# Mutational analysis of a nanobody against an RNA methyltransferase

The target is an RNA methyltransferase, represented by this sequence: MAFDEDLADRIRGVLGPRTGVTEKKMFGGLAFLLDGKMFCGIAKDDLMVRVGPDYHEEALQKPHVRPMDFTGRPMKGYVFVGPAGCDTEDDVAEWVERGTNFVSTLPVKSRSG

The starting nanobody, numbered sequentially along its chain, is: QVQLQESGGGLVQAGGSLRLSCAASGYTFGIIAEGWYRQAPGKEREFVAAIVGRSILNYADSVKGRFTISRDNAKNTVYLQMNSLKPEDTAVYYCAADVLVGYELVEYWGQGTQVTVSS

Predicted starting complex, target first:
């Protein structure tokens, strides 16, 4: 897989032994999921974060952040963060927690919790 | 919900070129990544190349410098330009996409196209 394995380890460090977290390789990267809901991932050297629609515009004001789009249309609530925006453990932790906090607000699938 | 159709495979002599196409239809606005895997007889399926987001391009080391992935947004089609082909590139090539459907990340696959490189 052609993604930053060191960044993956740093994300794992922030998440620790958190229940319900799984990883899924995706084309060109790695996705992290909480209870089946993707909250962040890695695309090559960039962090991908599901910040949600309410935080989208605020996230884009931060340095090294840009919108995620695939088809030429930005996906509201999803951003890429370049390597300079993930320099420190605190940077990575902030983005990871933003993603987990957002997906925790979403409707839960049928499962004991 | 997402259908992927590969085309462009065939038989080619070593050193030659082929261009594979993967046309996507259906629920395409949820696609976040699209790319190619290949599987040779008796081997595990391996990553070849992908596009993530608008312009993040990833390649397996074995194809870097020889293969180029690109996308035509108007046609919802991803291309794999394969140059300087070698016999070890012989495989079934699969297009695949990771798609956000509701809150889930779902994988969709094409049926594959055969590429055979003769020495």
């Amino acid at each position: 897989m052609a993604f930053d394995e060191d960044l993956a380890d740093r994300i794992r460090g922030v998440l620790g032994p958190r229940t319900g977290v799984t990883e899924k390789k995706m084309f060109g990267g790695l996705a992290f999921l909480l209870d089946g809901k993707m909250f962040c991932g890695i695309a090559k050297d960039d962090l991908m974060v599901r910040v949600g629609p309410d935080y989208h515009e605020e996230a884009l004001q931060k340095p090294h952040v840009r919108p995620m789009d695939f088809t030429g249309r930005p996906m509201k609530g999803y951003v890429f963060v370049g390597p300079a925006g993930c320099d420190t453990e605190d940077d990575v932790a902030e983005w990871v927690e933003r993603g987990t906090n957002f997906v925790s607000t979403l409707p839960v699938k049928s499962r004991s919790g | 919900q997402v259908q992927l159709q590969e085309s462009g495979g065939g038989l080619v002599q070593a050193g030659g070129s082929l261009r594979l196409s993967c046309a996507a239809s259906g629920y395409t606005f949820g696609i976040i990544a699209e790319g190619w895997y290949r599987q040779a007889p008796g081997k595990e399926r391996e990553f070849v190349a992908a596009i993530v987001g608008r312009s993040i391009l990833n390649y397996a080391d074995s194809v870097k410098g020889r293969f180029t992935i690109s996308r035509d947004n108007a046609k919802n089609t991803v291309y794999l330009q394969m140059n300087s082909l070698k016999p070890e590139d012989t495989a079934v090539y699969y297009c695949a996409a990771d798609v956000l459907v509701g809150y889930e990340l779902v994988e969709y696959w094409g049926q594959g196209t055969q590429v055979t490189v003769s020495s």

All structures and binding outcomes described here are computed predictions, not measurements.

## 1. G30Y

Carrying G30Y in CDR1, the complex is predicted to be about as stable as the starting one. Like glycine, the tyrosine only grazes target M75, which suggests that its ring finds little to bury. Binder F29 gains contact with target R73, and the backbone of binder Y103 hydrogen-bonds to target R50, without evident benefit. The starting design remains the current lead.

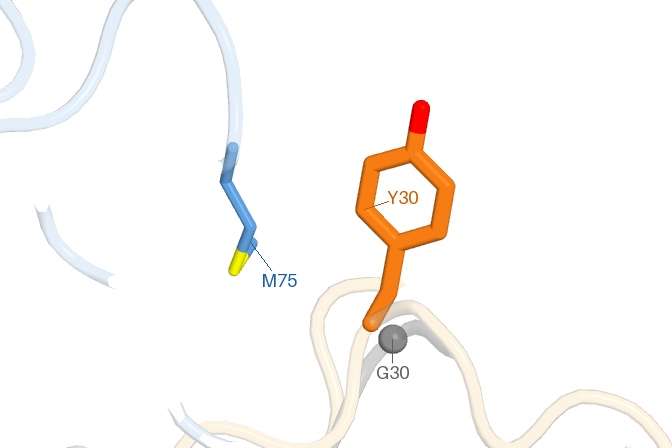
G30Y beside target M75, with the old side chain in gray, the new one in orange and the target's residues in blue. Dashes in these pictures mark polar contacts in a single prediction; a bond that most other predictions lack is treated as absent in the text.

## 2. G53I and E104R

Modelled with the target, the candidate bearing G53I in CDR2 and E104R in CDR3 is seemingly a weaker binder, and is set aside. Isoleucine packs against target M48, M68, F70 and F80, where glycine made little contact. However, binder I51 and V52 lose target F70 and F80, respectively, and binder R54 loses its backbone hydrogen bond with target D69. Meanwhile, arginine gives up the glutamate's contact with target K109. Either crowding in CDR2 or repulsion between like charges could be responsible.

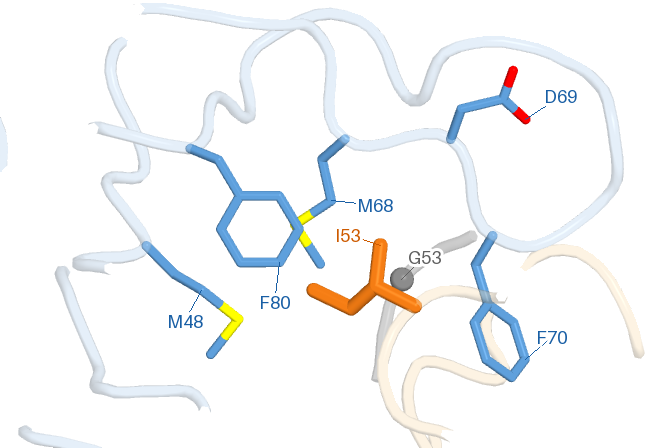
G53I with target M48, M68, D69, F70 and F80.

## 3. A96R

For A96R in CDR3, predicted binding is on a par with the current lead, which is retained. Alanine and arginine both rest against target F27. The longer, charged side chain finds no new partner, which may explain why it adds nothing.

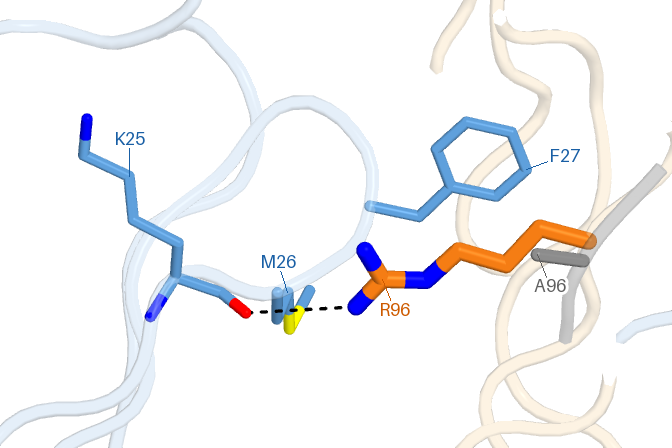
A96R near target K25, M26 and F27.

## 4. E34H and N58L

Together, E34H in CDR1 and N58L in CDR2 have a neutral influence on predicted binding, and neither is kept. Histidine preserves the glutamate's packing against target F70. Leucine lies against target G28 and K44, but cannot reproduce the asparagine's hydrogen bonds to the backbone of target A2 and G28. Packing elsewhere is both gained and lost, so the outcome may conceal opposing effects.

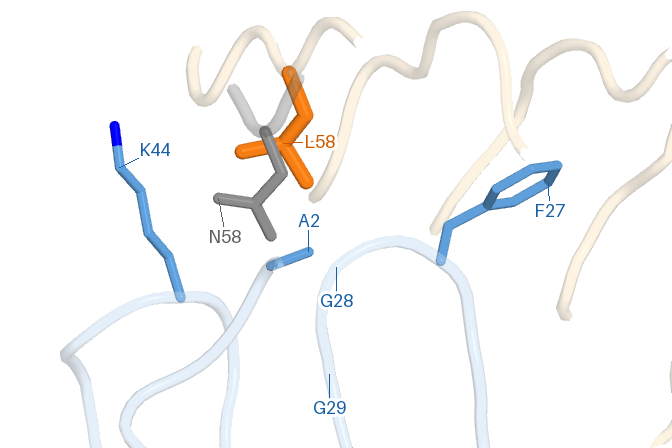
N58L with target A2, F27, G28, G29 and K44.

## 5. E34W

In the prediction, the E34W candidate looks like a worse binder than the current lead, and is dropped. Tryptophan still meets target F70, but hydrogen bonds from binder L57 to target K44 and from binder D98 to target F27 disappear. Although binder N58 gains a bond to the target F27 backbone, the pattern suggests that the bulky indole disturbs the surrounding fit.

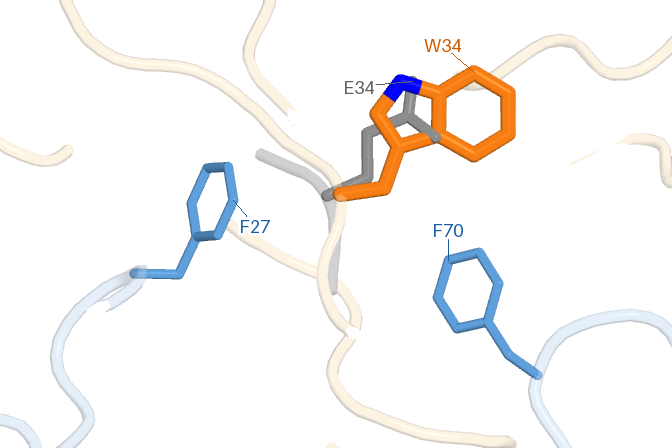
E34W beside target F27 and F70.

## 6. I56M

Modelling suggests that the binder loses affinity upon I56M in CDR2, so isoleucine stays. In the current lead it sits against target A43, D46 and F80, a patch that may suit a compact, branched side chain. The methionine candidate cannot be placed reliably, so its contacts offer no explanation.

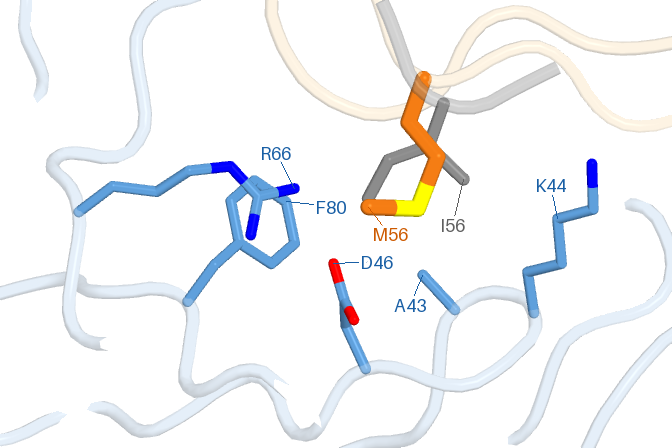
I56M with target A43, K44, D46, R66 and F80.

## 7. D98N and L100I

With D98N and L100I in CDR3, the predicted complex appears more stable than that of the current lead. Asparagine keeps contact with target M26 and packs against target F27, replacing the aspartate's hydrogen bond to the F27 backbone. Binder Y37 and N58 now bond to that backbone instead. Isoleucine retains the leucine's contact with target Y78 but not M38. The binder's backbone also gains a hydrogen bond to target R50, while losing those to K24 and D69.

Removing a charge beside a hydrophobic loop may help, although neither mutation is tested alone. Both are carried forward.

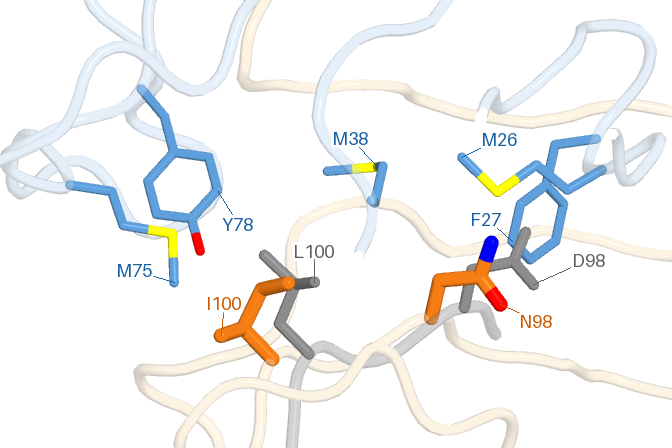
D98N and L100I with target M26, F27, M38, M75 and Y78.

## 8. Y103H

The candidate with Y103H in CDR3, modelled in the complex, seems no different as a binder and is not adopted. Histidine keeps the backbone hydrogen bond to target R50, adds one through its side chain, and packs against target K37 and L106 instead of L106 and P107. Loss of the salt bridge between binder E107 and target K24 may offset any benefit.

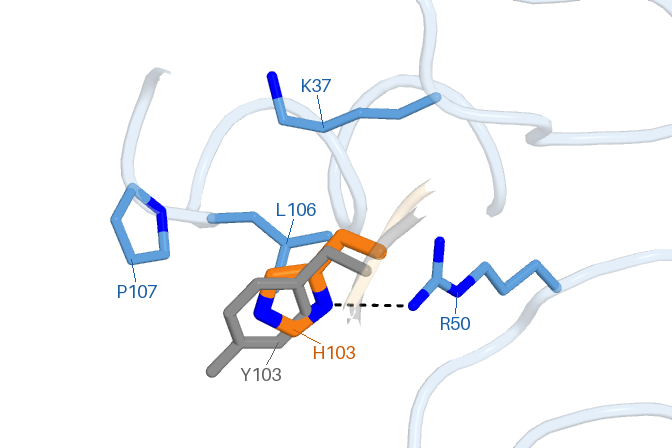
Y103H among target K37, R50, L106 and P107.

## 9. E34M

When binding is computed for E34M, the result is a gain over the current lead. Methionine lies against target F70 as glutamate did, and binder framework residue R71 acquires a hydrogen bond to the backbone of that phenylalanine. A flexible, nonpolar chain plausibly suits the aromatic ring better than a carboxylate does, without the rigid bulk of tryptophan. This candidate becomes the current lead.

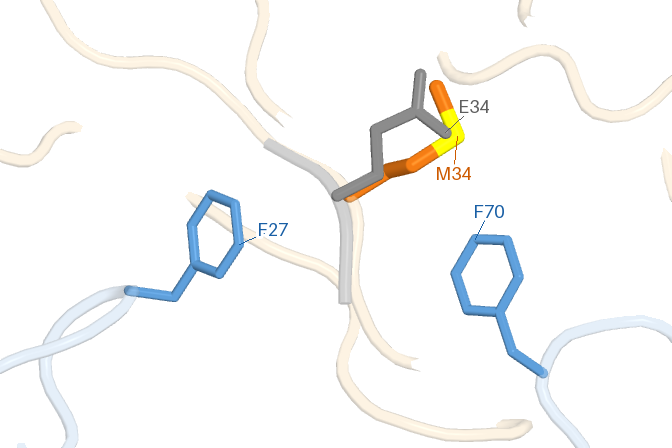
E34M beside target F27 and F70.

## 10. R54G

R54G, within CDR2, is predicted to disfavor binding strongly and is discarded. Arginine rests against target D69, whereas glycine only skims D69 and F70. A new backbone hydrogen bond between binder G53 and target D69 does not compensate. The cost may come from removing a positive charge near the aspartate, or from loosening the loop with consecutive glycines.

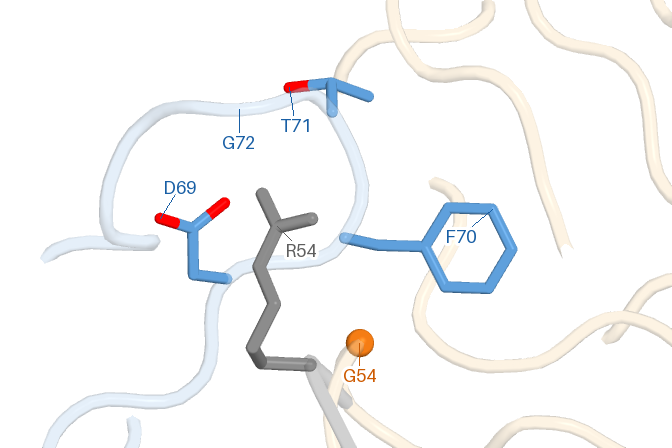
R54G alongside target D69, F70, T71 and G72.

## 11. V52L and L57A

As modelled, the candidate with V52L and L57A in CDR2 looks like a far worse binder than the current lead, which stands. Leucine at binder position 52 keeps the valine's contact with target A43 but loses F80. Alanine at 57 preserves the backbone hydrogen bond to target K44. These modest changes do not fully explain so large a loss, and the two mutations cannot be separated.

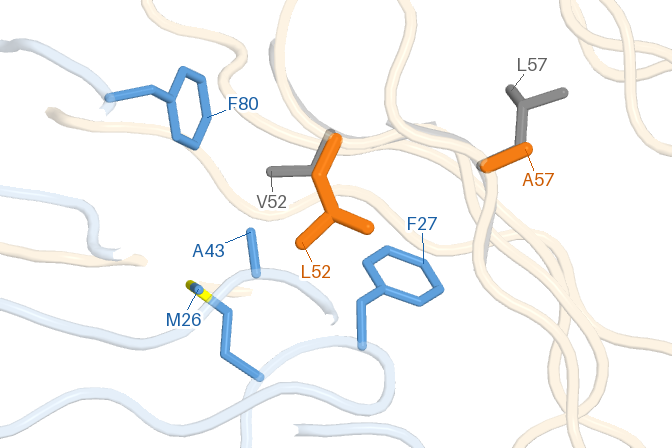
V52L and L57A with target M26, F27, A43 and F80.

## 12. I32M and V52I

Upon I32M in CDR1 and V52I in CDR2, modelling suggests that the binder gains affinity. Methionine retains the contacts of binder I32 with target M48, M68 and M75, and extends to M38 and Y78. Isoleucine at 52 keeps the valine's partners, target A43 and F80, and adds F27. Binder L105 also picks up target M26.

Both side chains appear to fill hydrophobic space more completely, and isoleucine, unlike leucine, preserves valine's branching next to the backbone. Their individual contributions are unknown, and both pass into the current lead.

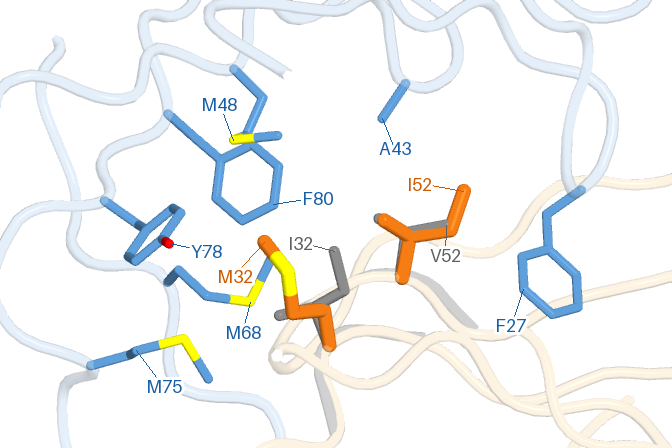
I32M and V52I with target F27, A43, M48, M68, M75, Y78 and F80.

## 13. M32W and M34F

Carrying M32W and M34F, the complex is predicted to be much less stable than that of the current lead, so both methionines stay. Tryptophan keeps target M48 and M68 and reaches M26, but gives up M38, M75 and Y78. Phenylalanine still touches target F70, while binder I52 loses target F27. Rigid rings probably conform to this surface less readily than flexible chains, though either mutation could dominate.

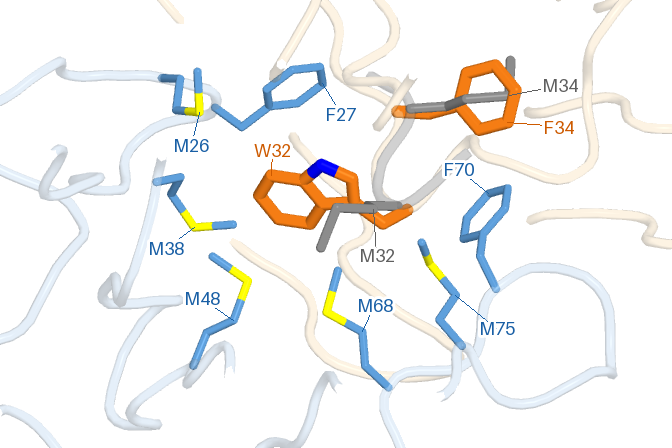
M32W and M34F with target M26, F27, M38, M48, M68, F70 and M75.

## 14. I56N and L105Y

Modelled with I56N in CDR2 and L105Y in CDR3, the nanobody is seemingly a far weaker binder, and neither mutation is retained. Asparagine exchanges the isoleucine's packing against target A43, K44, D46 and F80 for hydrogen bonds to D46 and the A43 backbone. Tyrosine keeps target M26 and adds M38, but binder E104 loses its salt bridge with target K109. New hydrogen bonds must repay the cost of shedding water, so they may be poor compensation for the lost packing, although L105Y could also contribute.

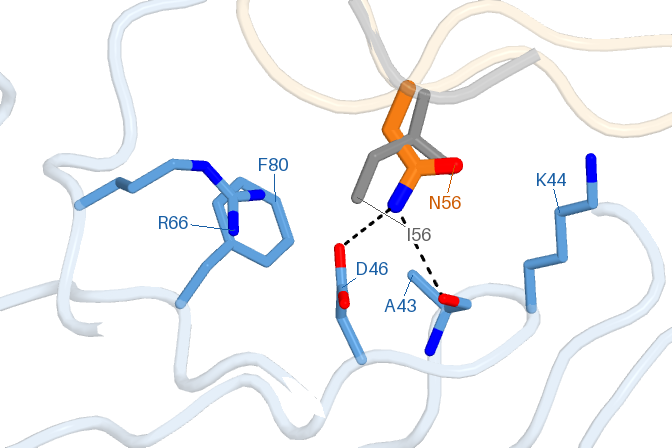
I56N with target A43, K44, D46, R66 and F80.

## 15. A33R and I52K

For A33R in CDR1 combined with I52K, computed binding shows a large loss relative to the current lead, which is unchanged. Arginine trades the alanine's packing against target F27 for a hydrogen bond to its backbone and contact with G28. Lysine loses target F27, but forms a salt bridge with D46 and a hydrogen bond to the A43 backbone. The binder shifts, and its M32 parts from target M38, M75 and Y78. The long, charged side chains seem to be accommodated at the expense of hydrophobic fit.

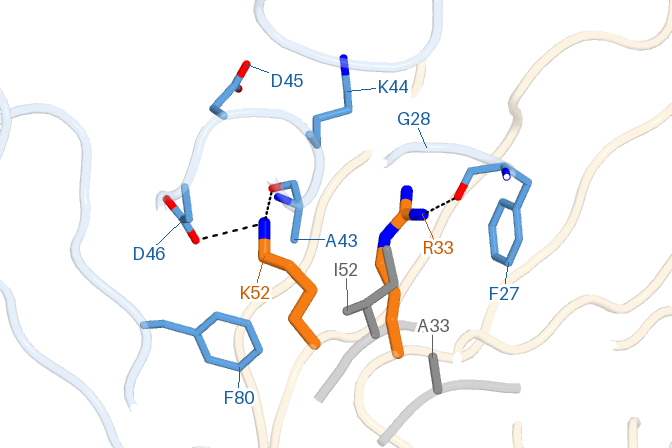
A33R and I52K with target F27, G28, A43, D46 and F80.

## 16. F29W

F29W, within CDR1, is expected to have a neutral influence on binding and is not taken forward. Phenylalanine only brushes target T71 and M75, whereas tryptophan settles against R73. The salt bridge between binder E104 and target K109 is lost, perhaps cancelling a small local benefit.

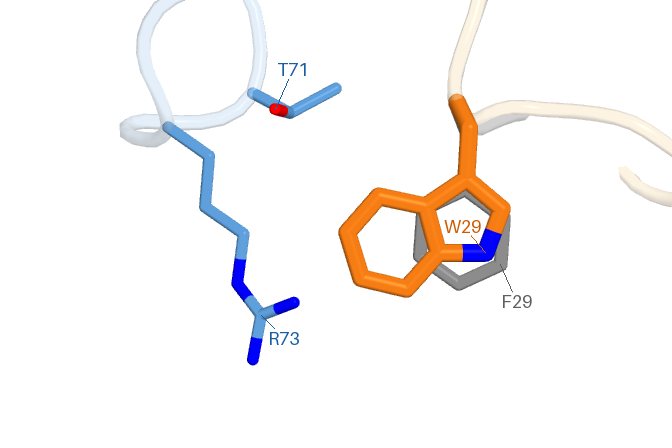
F29W near target T71 and R73.

## 17. M34Y

The M34Y candidate looks, in the model, like a far worse binder than the current lead, and is rejected. Tyrosine abandons the methionine's contact with target F70 and scarcely reaches F27. Binder I31 also loses target F70, while binder M32 exchanges target M68 and M75 for M26 and F70. Together with the tryptophan and phenylalanine candidates, this suggests that a large ring fits poorly at position 34. The smaller histidine is tolerated in place of glutamate, at least alongside N58L.

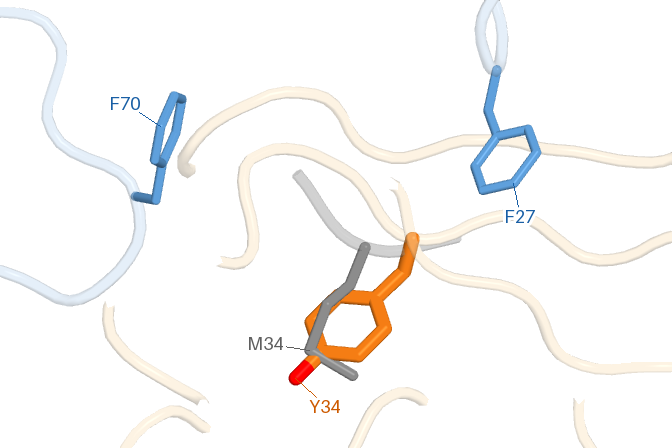
M34Y beside target F27 and F70.

## The final design and what the target favors

The best design is candidate 12, which carries I32M, E34M, V52I, D98N and L100I. It is predicted to bind far better than the starting nanobody, and its interface is modelled with confidence.

Its sequence is: QVQLQESGGGLVQAGGSLRLSCAASGYTFGIMAMGWYRQAPGKEREFVAAIIGRSILNYADSVKGRFTISRDNAKNTVYLQMNSLKPEDTAVYYCAANVIVGYELVEYWGQGTQVTVSS

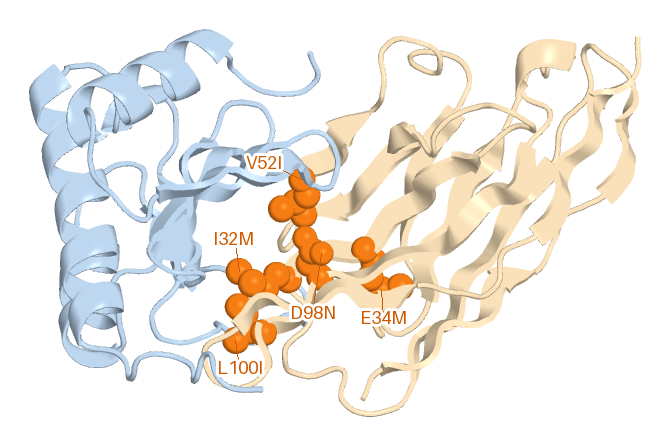
The whole final complex, with the target in pale blue, the binder in pale orange and the side chains that differ from the start as orange spheres.

The predictions favor medium-sized, nonpolar side chains against this target's methionines and aromatic rings. Flexible methionine suits binder position 32, among target M38, M48, M68, M75 and Y78. It also suits position 34, against target F70, where E34M is the only gain traced to a single mutation. Isoleucine is favored at binder positions 52 and 56, over target A43 and F80. In CDR3, neutral N98 and branched I100 are favored as a pair, facing target F27 and Y78.

Around this core, the preferred design keeps binder R54 beside target D69, and uses binder Y37, N58 and R71 to hydrogen-bond to the target's backbone. Binder E104 and E107 pair with target K109 and K24. The mutations tried at binder positions 29, 30, 96 and 103 make little predicted difference.

The models argue against large rings at binder position 34, glycine at 54 and replacement of isoleucine at 56. Paired mutations also cast doubt on tryptophan at 32, arginine at 33 or 104, leucine or lysine at 52, isoleucine at 53, alanine at 57 and tyrosine at 105. Overall, the predictions favor preserving close hydrophobic fit over adding hydrogen bonds or salt bridges that disturb it.